# Mutations in a minibinder against a Paenibacillus GntR regulator

The target was a GntR family transcriptional regulator from Paenibacillus.

Target sequence: MRLPIQINENSAEPLYHQIESQLRALIVSGQLTENTLLPSNRELAQSLGCSLITIRRVYQDLEAEGLLRSRQGSGTFVAKVDAEAGTRQLRQAAEEAIRAAVDAGRAAGLKRAELERLFADELDRRCGQEAGDREEPS

Starting binder: PSWDGMMLEIEQLLEAQGYDAEEILHKFWDIQPERDYAALERLMEEYELSDEVKAFMRKIFNYHKEHFQ

Co-folded model of the target and the binder:
């Protein structure tokens, strides 16, 4: 199977972290369901053009988190993720992404008000009119 | 070259020279975050690594700081 993982060799982020984060997100979002068979370490390493040890560490880390399980002779599978744990991990991933966006904006010289406008604009664009609960006094 | 590219290259070098690349690189991975050069030298001696591998491992140690911090 092919995993929808995009690596950026120009990023300061190590490949193992990029792969881990994306694979974790696929698992906790349910895009990869329980008992999905993942590529072997060698198959994924060849597909992504990285060392075998990198993929082995990714699978080990995710297995230690309870997101993968290995069956000797059969391969590595997506583990059962309970609904509340999956929601908590999605929240954590969202919080990390927001933190990184704030840090990047500050590095670019954006002030608080500018960042607030950017986030509000993106929310309006992507969440649509969830704003039925939000009223502006006008 | 990137740190990840160098890790791929040293994996290939170890295999080409007949070493157990997986076993060695597990230990090499674990000692990089603290940059413990004494532990690196002990690893190099334990497996009797070639001068070529040793030089490459030291290069990786010096490059990787941002990848493990």
């Amino acid at each position: 199977m092919r995993l929808p993982i995009q690596i950026n060799e120009n990023s300061a982020e190590p490949l193992y972290h990029q792969i881990e984060s994306q694979l974790r997100a696929l698992i906790v979002s349910g895009q990869l369901t329980e008992n999905t068979l993942l590529p072997s370490n060698r198959e994924l390493a060849q597909s992504l053009g990285c060392s075998l040890i990198t993929i082995r560490r990714v699978y080990q880390d995710l297995e230690a988190e309870g997101l993968l399980r290995s069956r000797q002779g059969s391969g590595t599978f997506v583990a059962k993720v309970d609904a509340e744990a999956g929601t908590r991990q999605l929240r954590q991933a969202a919080e990390e992404a927001i933190r990184a966006a704030v840090d990047a904006g500050r590095a670019a010289g954006l002030k608080r008000a500018e960042l607030e406008r950017l986030f509000a604009d993106e929310l309006d664009r992507r969440c649509g009119q969830e704003a039925g609960d939000r009223e502006e006094p006008s | 070259p990137s740190w990840d590219g160098m890790m791929l290259e040293i994996e290939q070098l170890l295999e080409a020279q007949g070493y157990d690349a997986e076993e060695i690189l597990h230990k090499f991975w674990d000692i990089q975050p603290e940059r413990d050069y004494a532990a690196l030298e002990r690893l190099m001696e334990e497996y009797e690594l070639s001068d070529e591998v040793k030089a490459f491992m030291r290069k990786i140690f010096n490059y990787h700081k941002e990848h493990f911090q």

All structures and binding changes described here were computed, not measured in the laboratory.

## E22A

The starting design was the first template. It had no reliably modelled position on the target, so E22, in its second helix, had no assignable partners. The alanine mutant was predicted to bind worse. Its placement was also uncertain, leaving the loss unexplained.

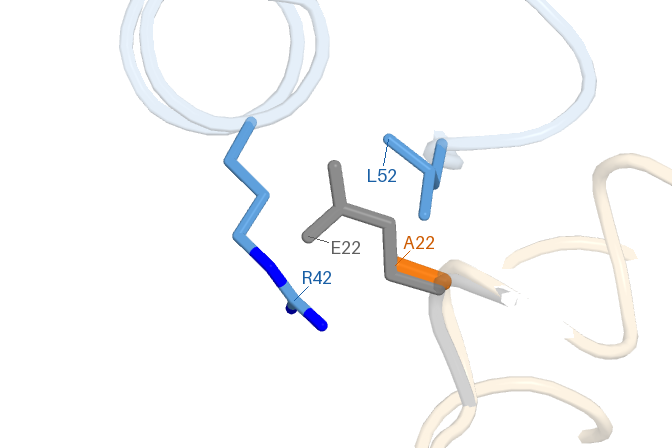
E22A near target R42 and L52, with the old binder overlaid on the new pose (old side chain gray, new one orange, target residues blue). Dashes in these pictures mark polar contacts in a single prediction; the discussion ignores those that don't recur across predictions.

## F68L

Leucine replaced the aromatic F68, a loop residue near the binder's C-terminus with no known partner. Predicted affinity decreased. The mutant found no definite binding mode, so the effect could not be traced to a contact.

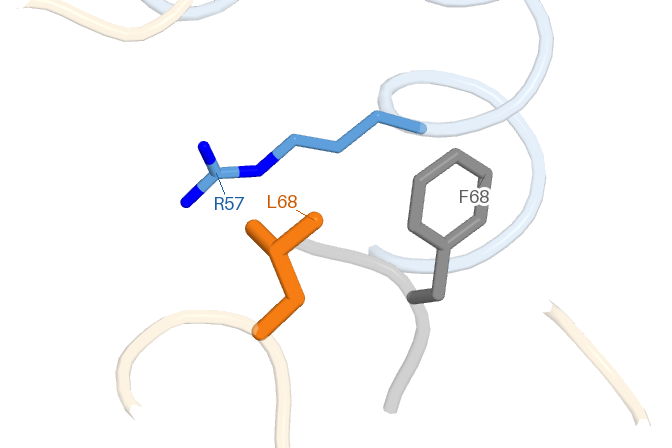
F68L near target R57, with the old binder overlaid on the new pose.

## E22K

Lysine reversed the charge of binder E22, still in the starting template. This mutant underperformed in silico. Both alanine and lysine had removed an acid, but without a dependable structure there was no basis for proposing a lost salt bridge.

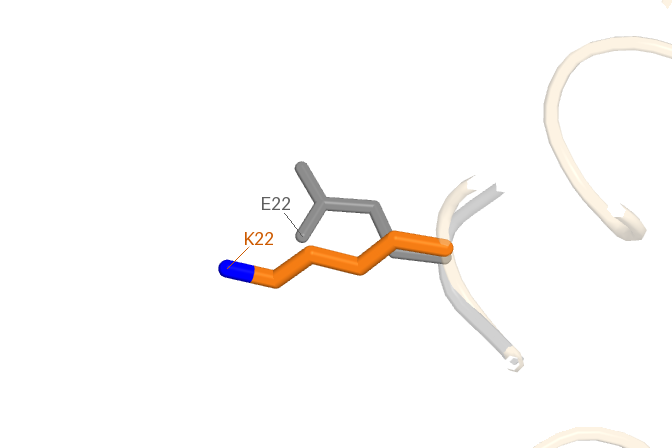
E22K with the old binder overlaid on the new pose and no target residue close enough to draw.

## L8D+H26E

Acids replaced L8 in the binder's first helix and H26 in its second, neither of which had defined contacts. The pair was predicted to destabilize the complex, and the starting design remained the template. Docking stayed ambiguous, and the effects of the two mutations could not be separated.

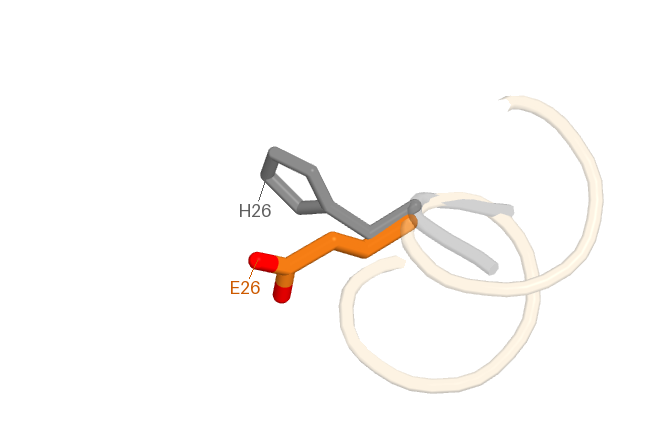
H26E with the old binder overlaid on the new pose and no target residue within drawing range.

## H26E+F61Y

H26E was next combined with F61Y, which added a hydroxyl to a ring in the binder's fourth helix. Neither original residue had an established partner. The mutant was predicted to bind far better and became the template.

A defined interface now appeared. Binder E26 formed salt bridges with target R56 and R57, a hydrogen bond with Q60, and another through its own backbone with R57. Binder Y61 made no persistent target contact. A carboxylate suits neighboring arginines better than a mostly neutral histidine does, making H26E the more obvious contributor. It had not been tested alone, however, and its earlier pairing with L8D suggested that L8D was harmful, that F61Y helped indirectly, or both.

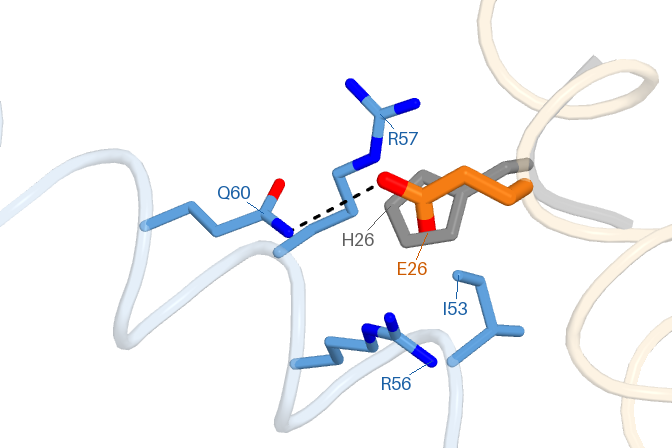
H26E with target I53, R56, R57 and Q60.

## L25M

In the new template, L25 of the second helix rested against target I53. Replacing it with methionine sharply decreased predicted affinity. The binder no longer had a clear position on the target. Methionine is hydrophobic too, but it is unbranched and more flexible, so the fit against I53 probably depended on leucine's shape.

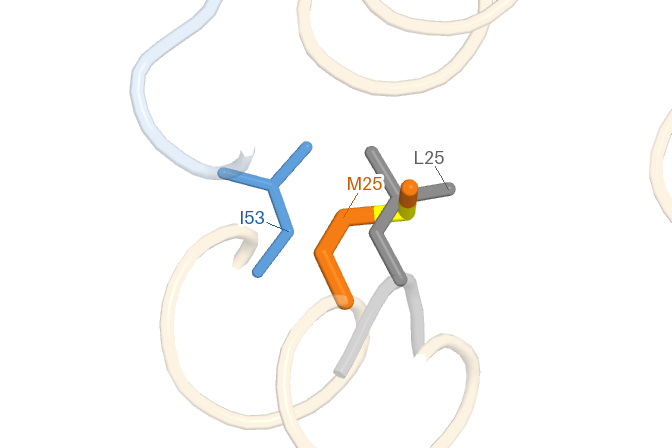
L25M beside target I53.

## D4I

Binder D4, in the first helix, lay against target P14 and L15 and hydrogen-bonded to the L15 backbone. Isoleucine here was predicted to destabilize the complex severely, and no trustworthy arrangement remained. Target L15 sits where a loop enters a helix, a place where backbone NH groups are often exposed. Aspartate probably satisfied one of these, which a hydrocarbon side chain cannot do.

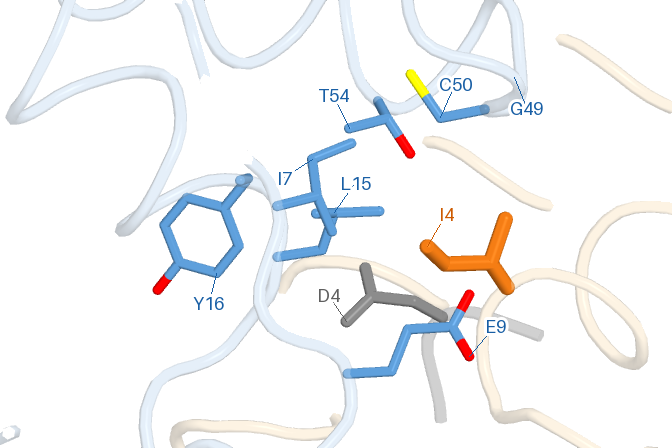
D4I with target I7, E9, L15, Y16, G49, C50 and T54.

## E11R

Arginine replaced binder E11, a first-helix residue that touched target S51 and L52 and hydrogen-bonded to the L52 backbone. The mutant was predicted to bind far worse and could not be placed reliably. Target L52 also begins a helix. The free NH groups and partial positive charge at such a site favor a carboxylate, and were probably a poor match for arginine, a positively charged donor.

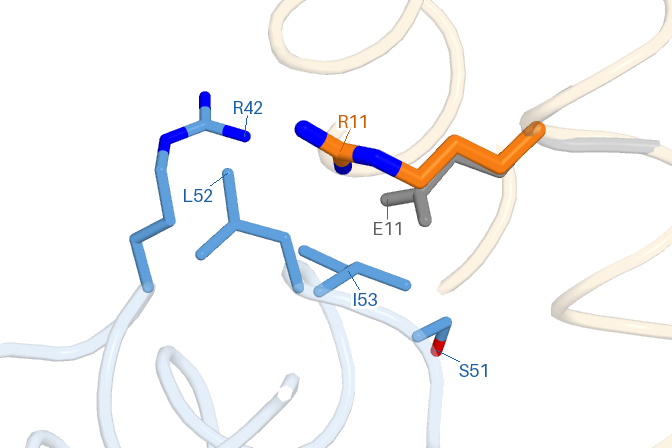
E11R overlaid on the template's pose, with target R42, S51, L52 and I53.

## P33E

P33, in the binder's second helix, had no lasting contact with the target. With glutamate in its place, predicted affinity increased, and P33E joined H26E+F61Y in the template. The new side chain only grazed target Y16, too little to explain the gain. Removing proline may have regularized the helix, or the added negative charge may have complemented the target's arginines.

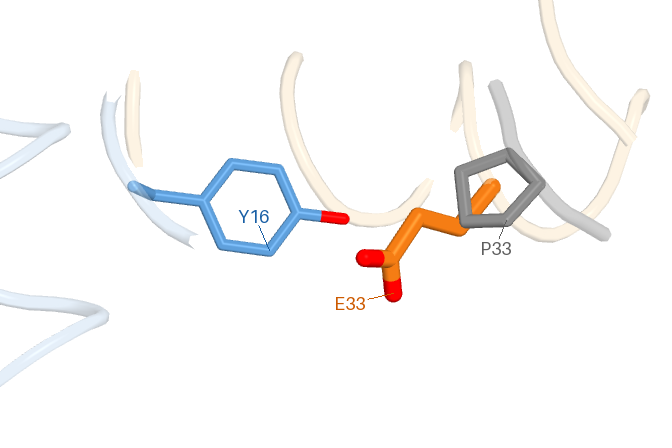
P33E beside target Y16.

## D4R+F68Y

This mutant put arginine at binder D4, which contacted target L15 and bonded to its backbone, and tyrosine at binder F68, which leaned on target P14. It underperformed the template by a wide margin in silico, and its binding mode was unresolved. Loss of the acceptor at position 4 would agree with D4I, although the tyrosine could have contributed.

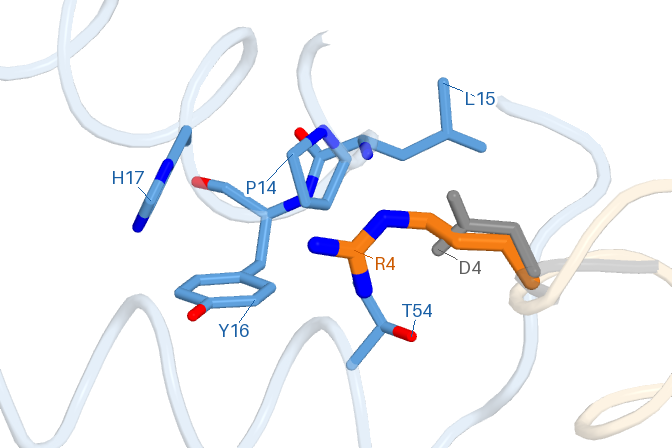
D4R overlaid on the template's pose, with target P14, L15, Y16, H17 and T54.

## E11G+F68W

Glycine removed the binder's E11 side chain from target S51 and L52, while tryptophan enlarged the F68 ring that met target P14. Predicted affinity fell steeply. No dependable contacts could be assigned. Glycine both gives up the carboxylate and tends to weaken helices, and tryptophan may have been too bulky, but the shares of the two mutations were unknown.

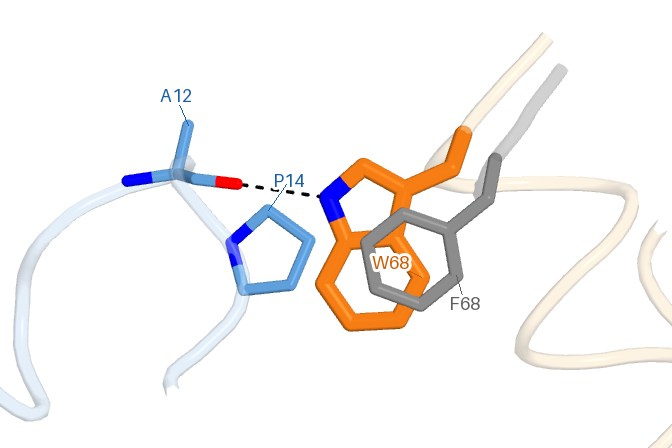
F68W with target A12 and P14.

## D4Y+D30E

Binder D4, the partner of the target's L15 backbone, became tyrosine. D30, which formed a salt bridge from the binder's second helix to target R57, became glutamate. Together they were predicted to destabilize the complex greatly, and the docking became uncertain. D30E kept its charge whereas D4Y did not, pointing tentatively to position 4, though a longer acid can also misalign a salt bridge.

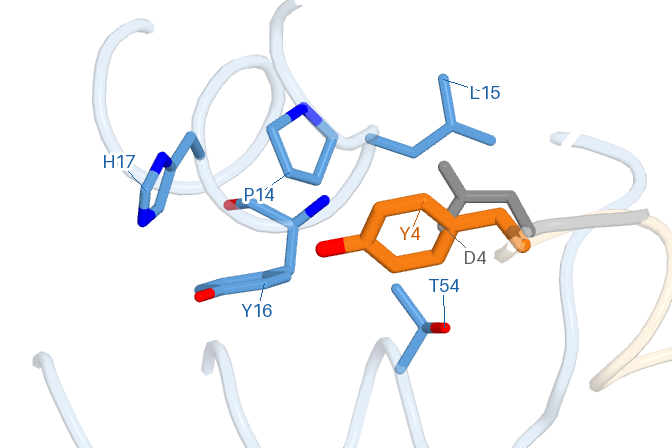
D4Y overlaid on the template's pose, with target P14, L15, Y16, H17 and T54.

## R35G

Glycine replaced R35, a binder loop residue with no consistent target partner. Predicted binding was essentially unchanged, and the mutation was not carried forward. Glycine did not engage the target either, suggesting that this side chain mattered little to recognition.

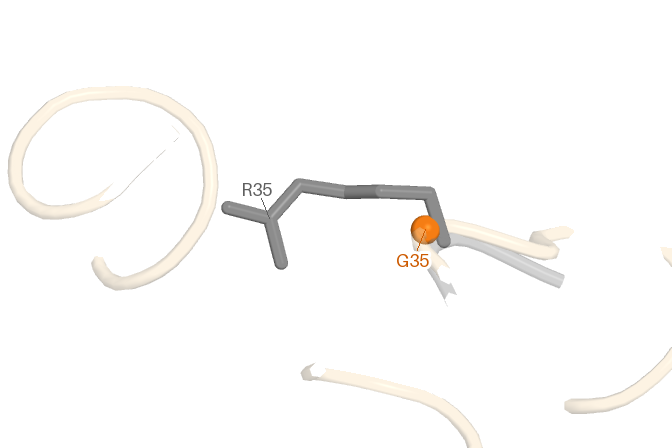
R35G, with no target residue near enough to draw.

## D4L+W29F

Leucine replaced binder D4 opposite target L15, and phenylalanine replaced W29, whose ring extended from the binder's second helix to target Y16, I53, T54 and R57. The mutant was predicted to bind much worse and lacked a settled orientation. Either change could have been responsible: the leucine side chain cannot accept a hydrogen bond, and phenylalanine covers less surface than tryptophan.

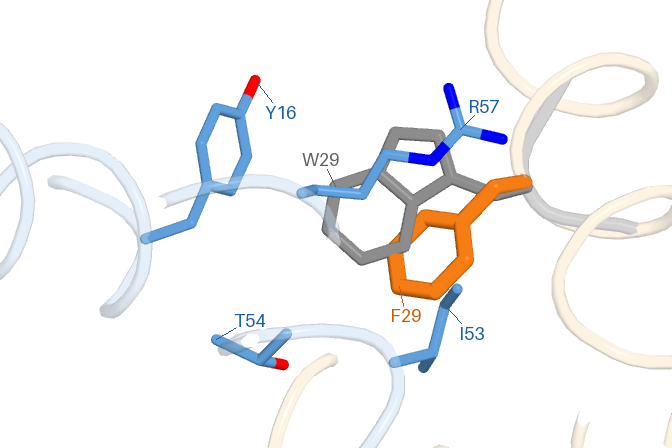
W29F overlaid on the template's pose, with target Y16, I53, T54 and R57.

## E11K

Binder E11, still against target S51 and bonded to the L52 backbone, was changed to lysine. A large drop in predicted affinity followed, along with loss of the defined interface. Mutants carrying arginine, glycine and lysine here had now fared alike, so the missing carboxylate was a simpler common explanation than positive charge alone.

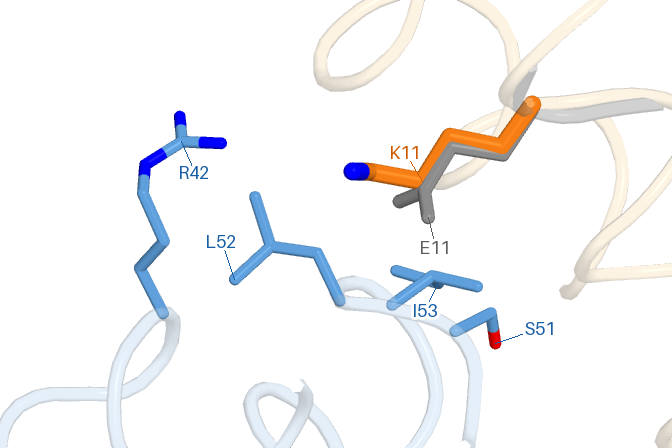
E11K overlaid on the template's pose, with target R42, S51, L52 and I53.

## E22A+F56L

Alanine replaced binder E22, which in this template lay against target L52. Leucine replaced F56, a fourth-helix binder residue without regular target contact. The double mutant outperformed the template in silico, and both mutations were carried forward.

Neither new residue held a contact with the target, so the interface offered no direct explanation. Alanine may have spared the hydrophobic L52 a charged neighbor, or leucine may have adjusted the binder's own packing. E22A alone had been unfavorable in the starting design, so either its effect depended on the background or F56L supplied the gain.

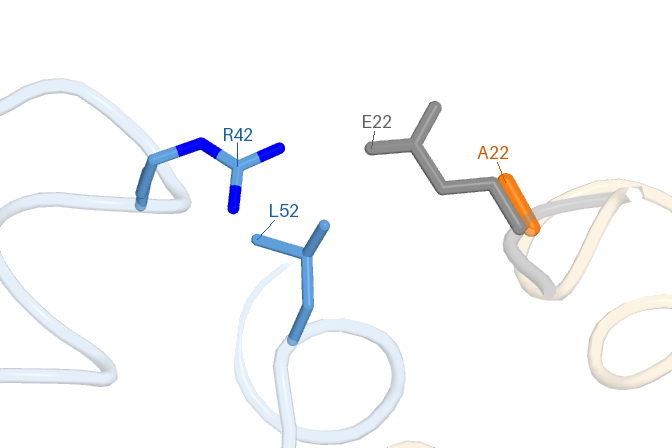
E22A with target R42 and L52.

## E26T

Threonine replaced binder E26, which touched target I53, paired with R56 and R57, and hydrogen-bonded to Q60. The mutation was predicted to destabilize the complex. T26 merely brushed I53 and R56, while binder E33 gained a salt bridge to R57. A short, neutral side chain apparently could not sustain the polar network, and the new bridge did not make up the difference.

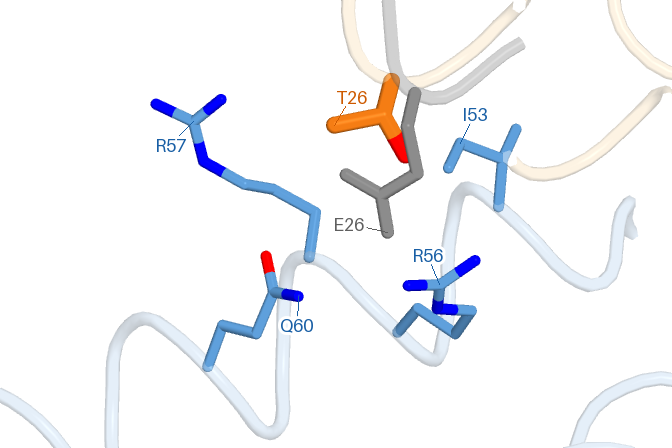
E26T with target I53, R56, R57 and Q60.

## F68L

Leucine was again substituted for binder F68, now in a template where the ring sat against target P14. Predicted affinity stayed about level, and the template kept phenylalanine. L68 preserved the P14 contact, and binder W3 gained one with target Y16. Unlike in the starting design, a smaller nonpolar group seemed sufficient here.

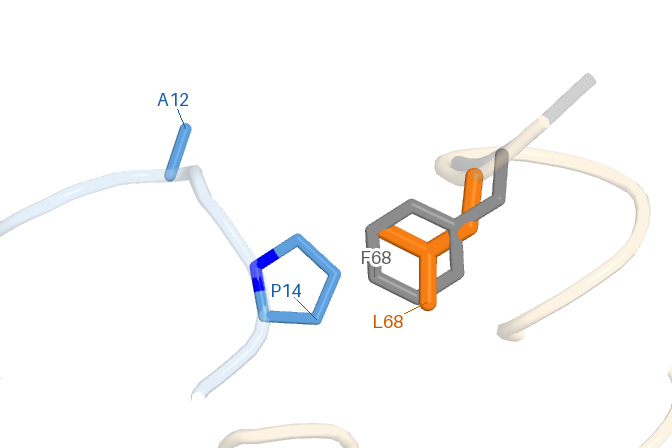
F68L with target A12 and P14.

## M44I

M44, in the binder's third helix, made no sustained contact with the target. The isoleucine mutant performed on a par with the template in silico and was not adopted. I44 likewise stayed out of the interface, and the fold presumably accommodated either hydrophobic residue.

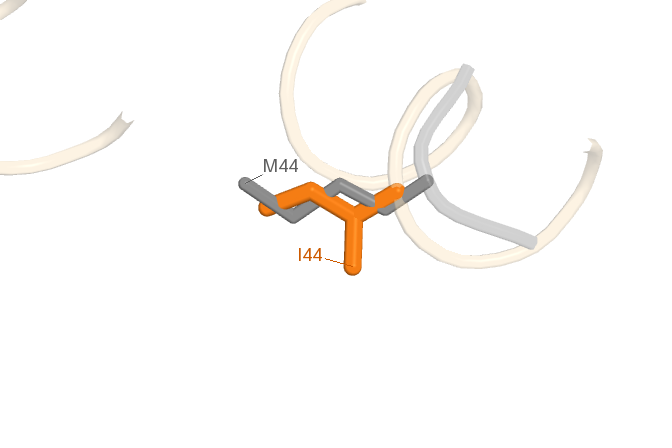
M44I, with no target residue close enough to show.

## The resulting design and what the predictions favored

The best design overall was E22A+H26E+P33E+F56L+F61Y, which was predicted to bind far better than the starting binder.

Final sequence: PSWDGMMLEIEQLLEAQGYDAAEILEKFWDIQEERDYAALERLMEEYELSDEVKALMRKIYNYHKEHFQ

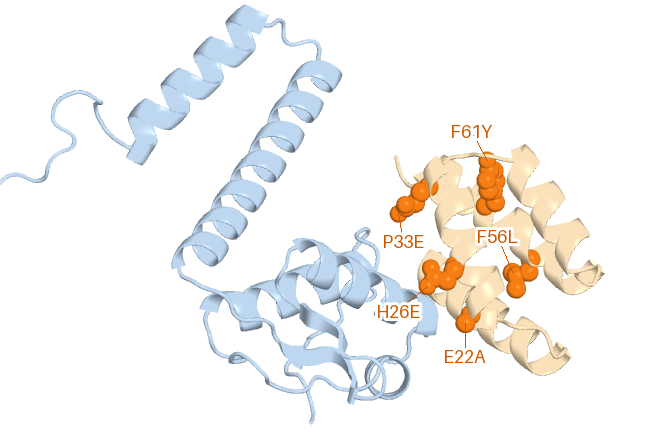
The whole final complex, with the target pale blue, the binder pale orange and side chains that differ from the start as orange spheres.

The predictions favored acids at binder positions 4 and 11, probably as caps for the starts of target helices. In the final model, D4 bonded to the backbone of target L15, and E11 to that of L52 and I53. Acids also suited the target's arginines: binder E26 paired with R56 and R57, and D30, never mutated alone, paired with R57.

Nonpolar contacts completed the interface. Leucine was preferred over methionine at binder position 25, against target I53. Binder W29 spanned target Y16, I53, T54 and R57, and binder L8 met target S51, though both were changed only in double mutants. Binder W3 and F68 lay against target P14, with leucine an acceptable alternative at 68 once the interface was established. Glutamate was favored over proline at binder position 33, while positions 35 and 44 tolerated the changes tried.

The predictions argued against hydrophobic or basic residues at binder position 4, basic residues or glycine at 11, and a short neutral residue at 26. They also called for caution with seemingly conservative changes to the side chains covering target I53.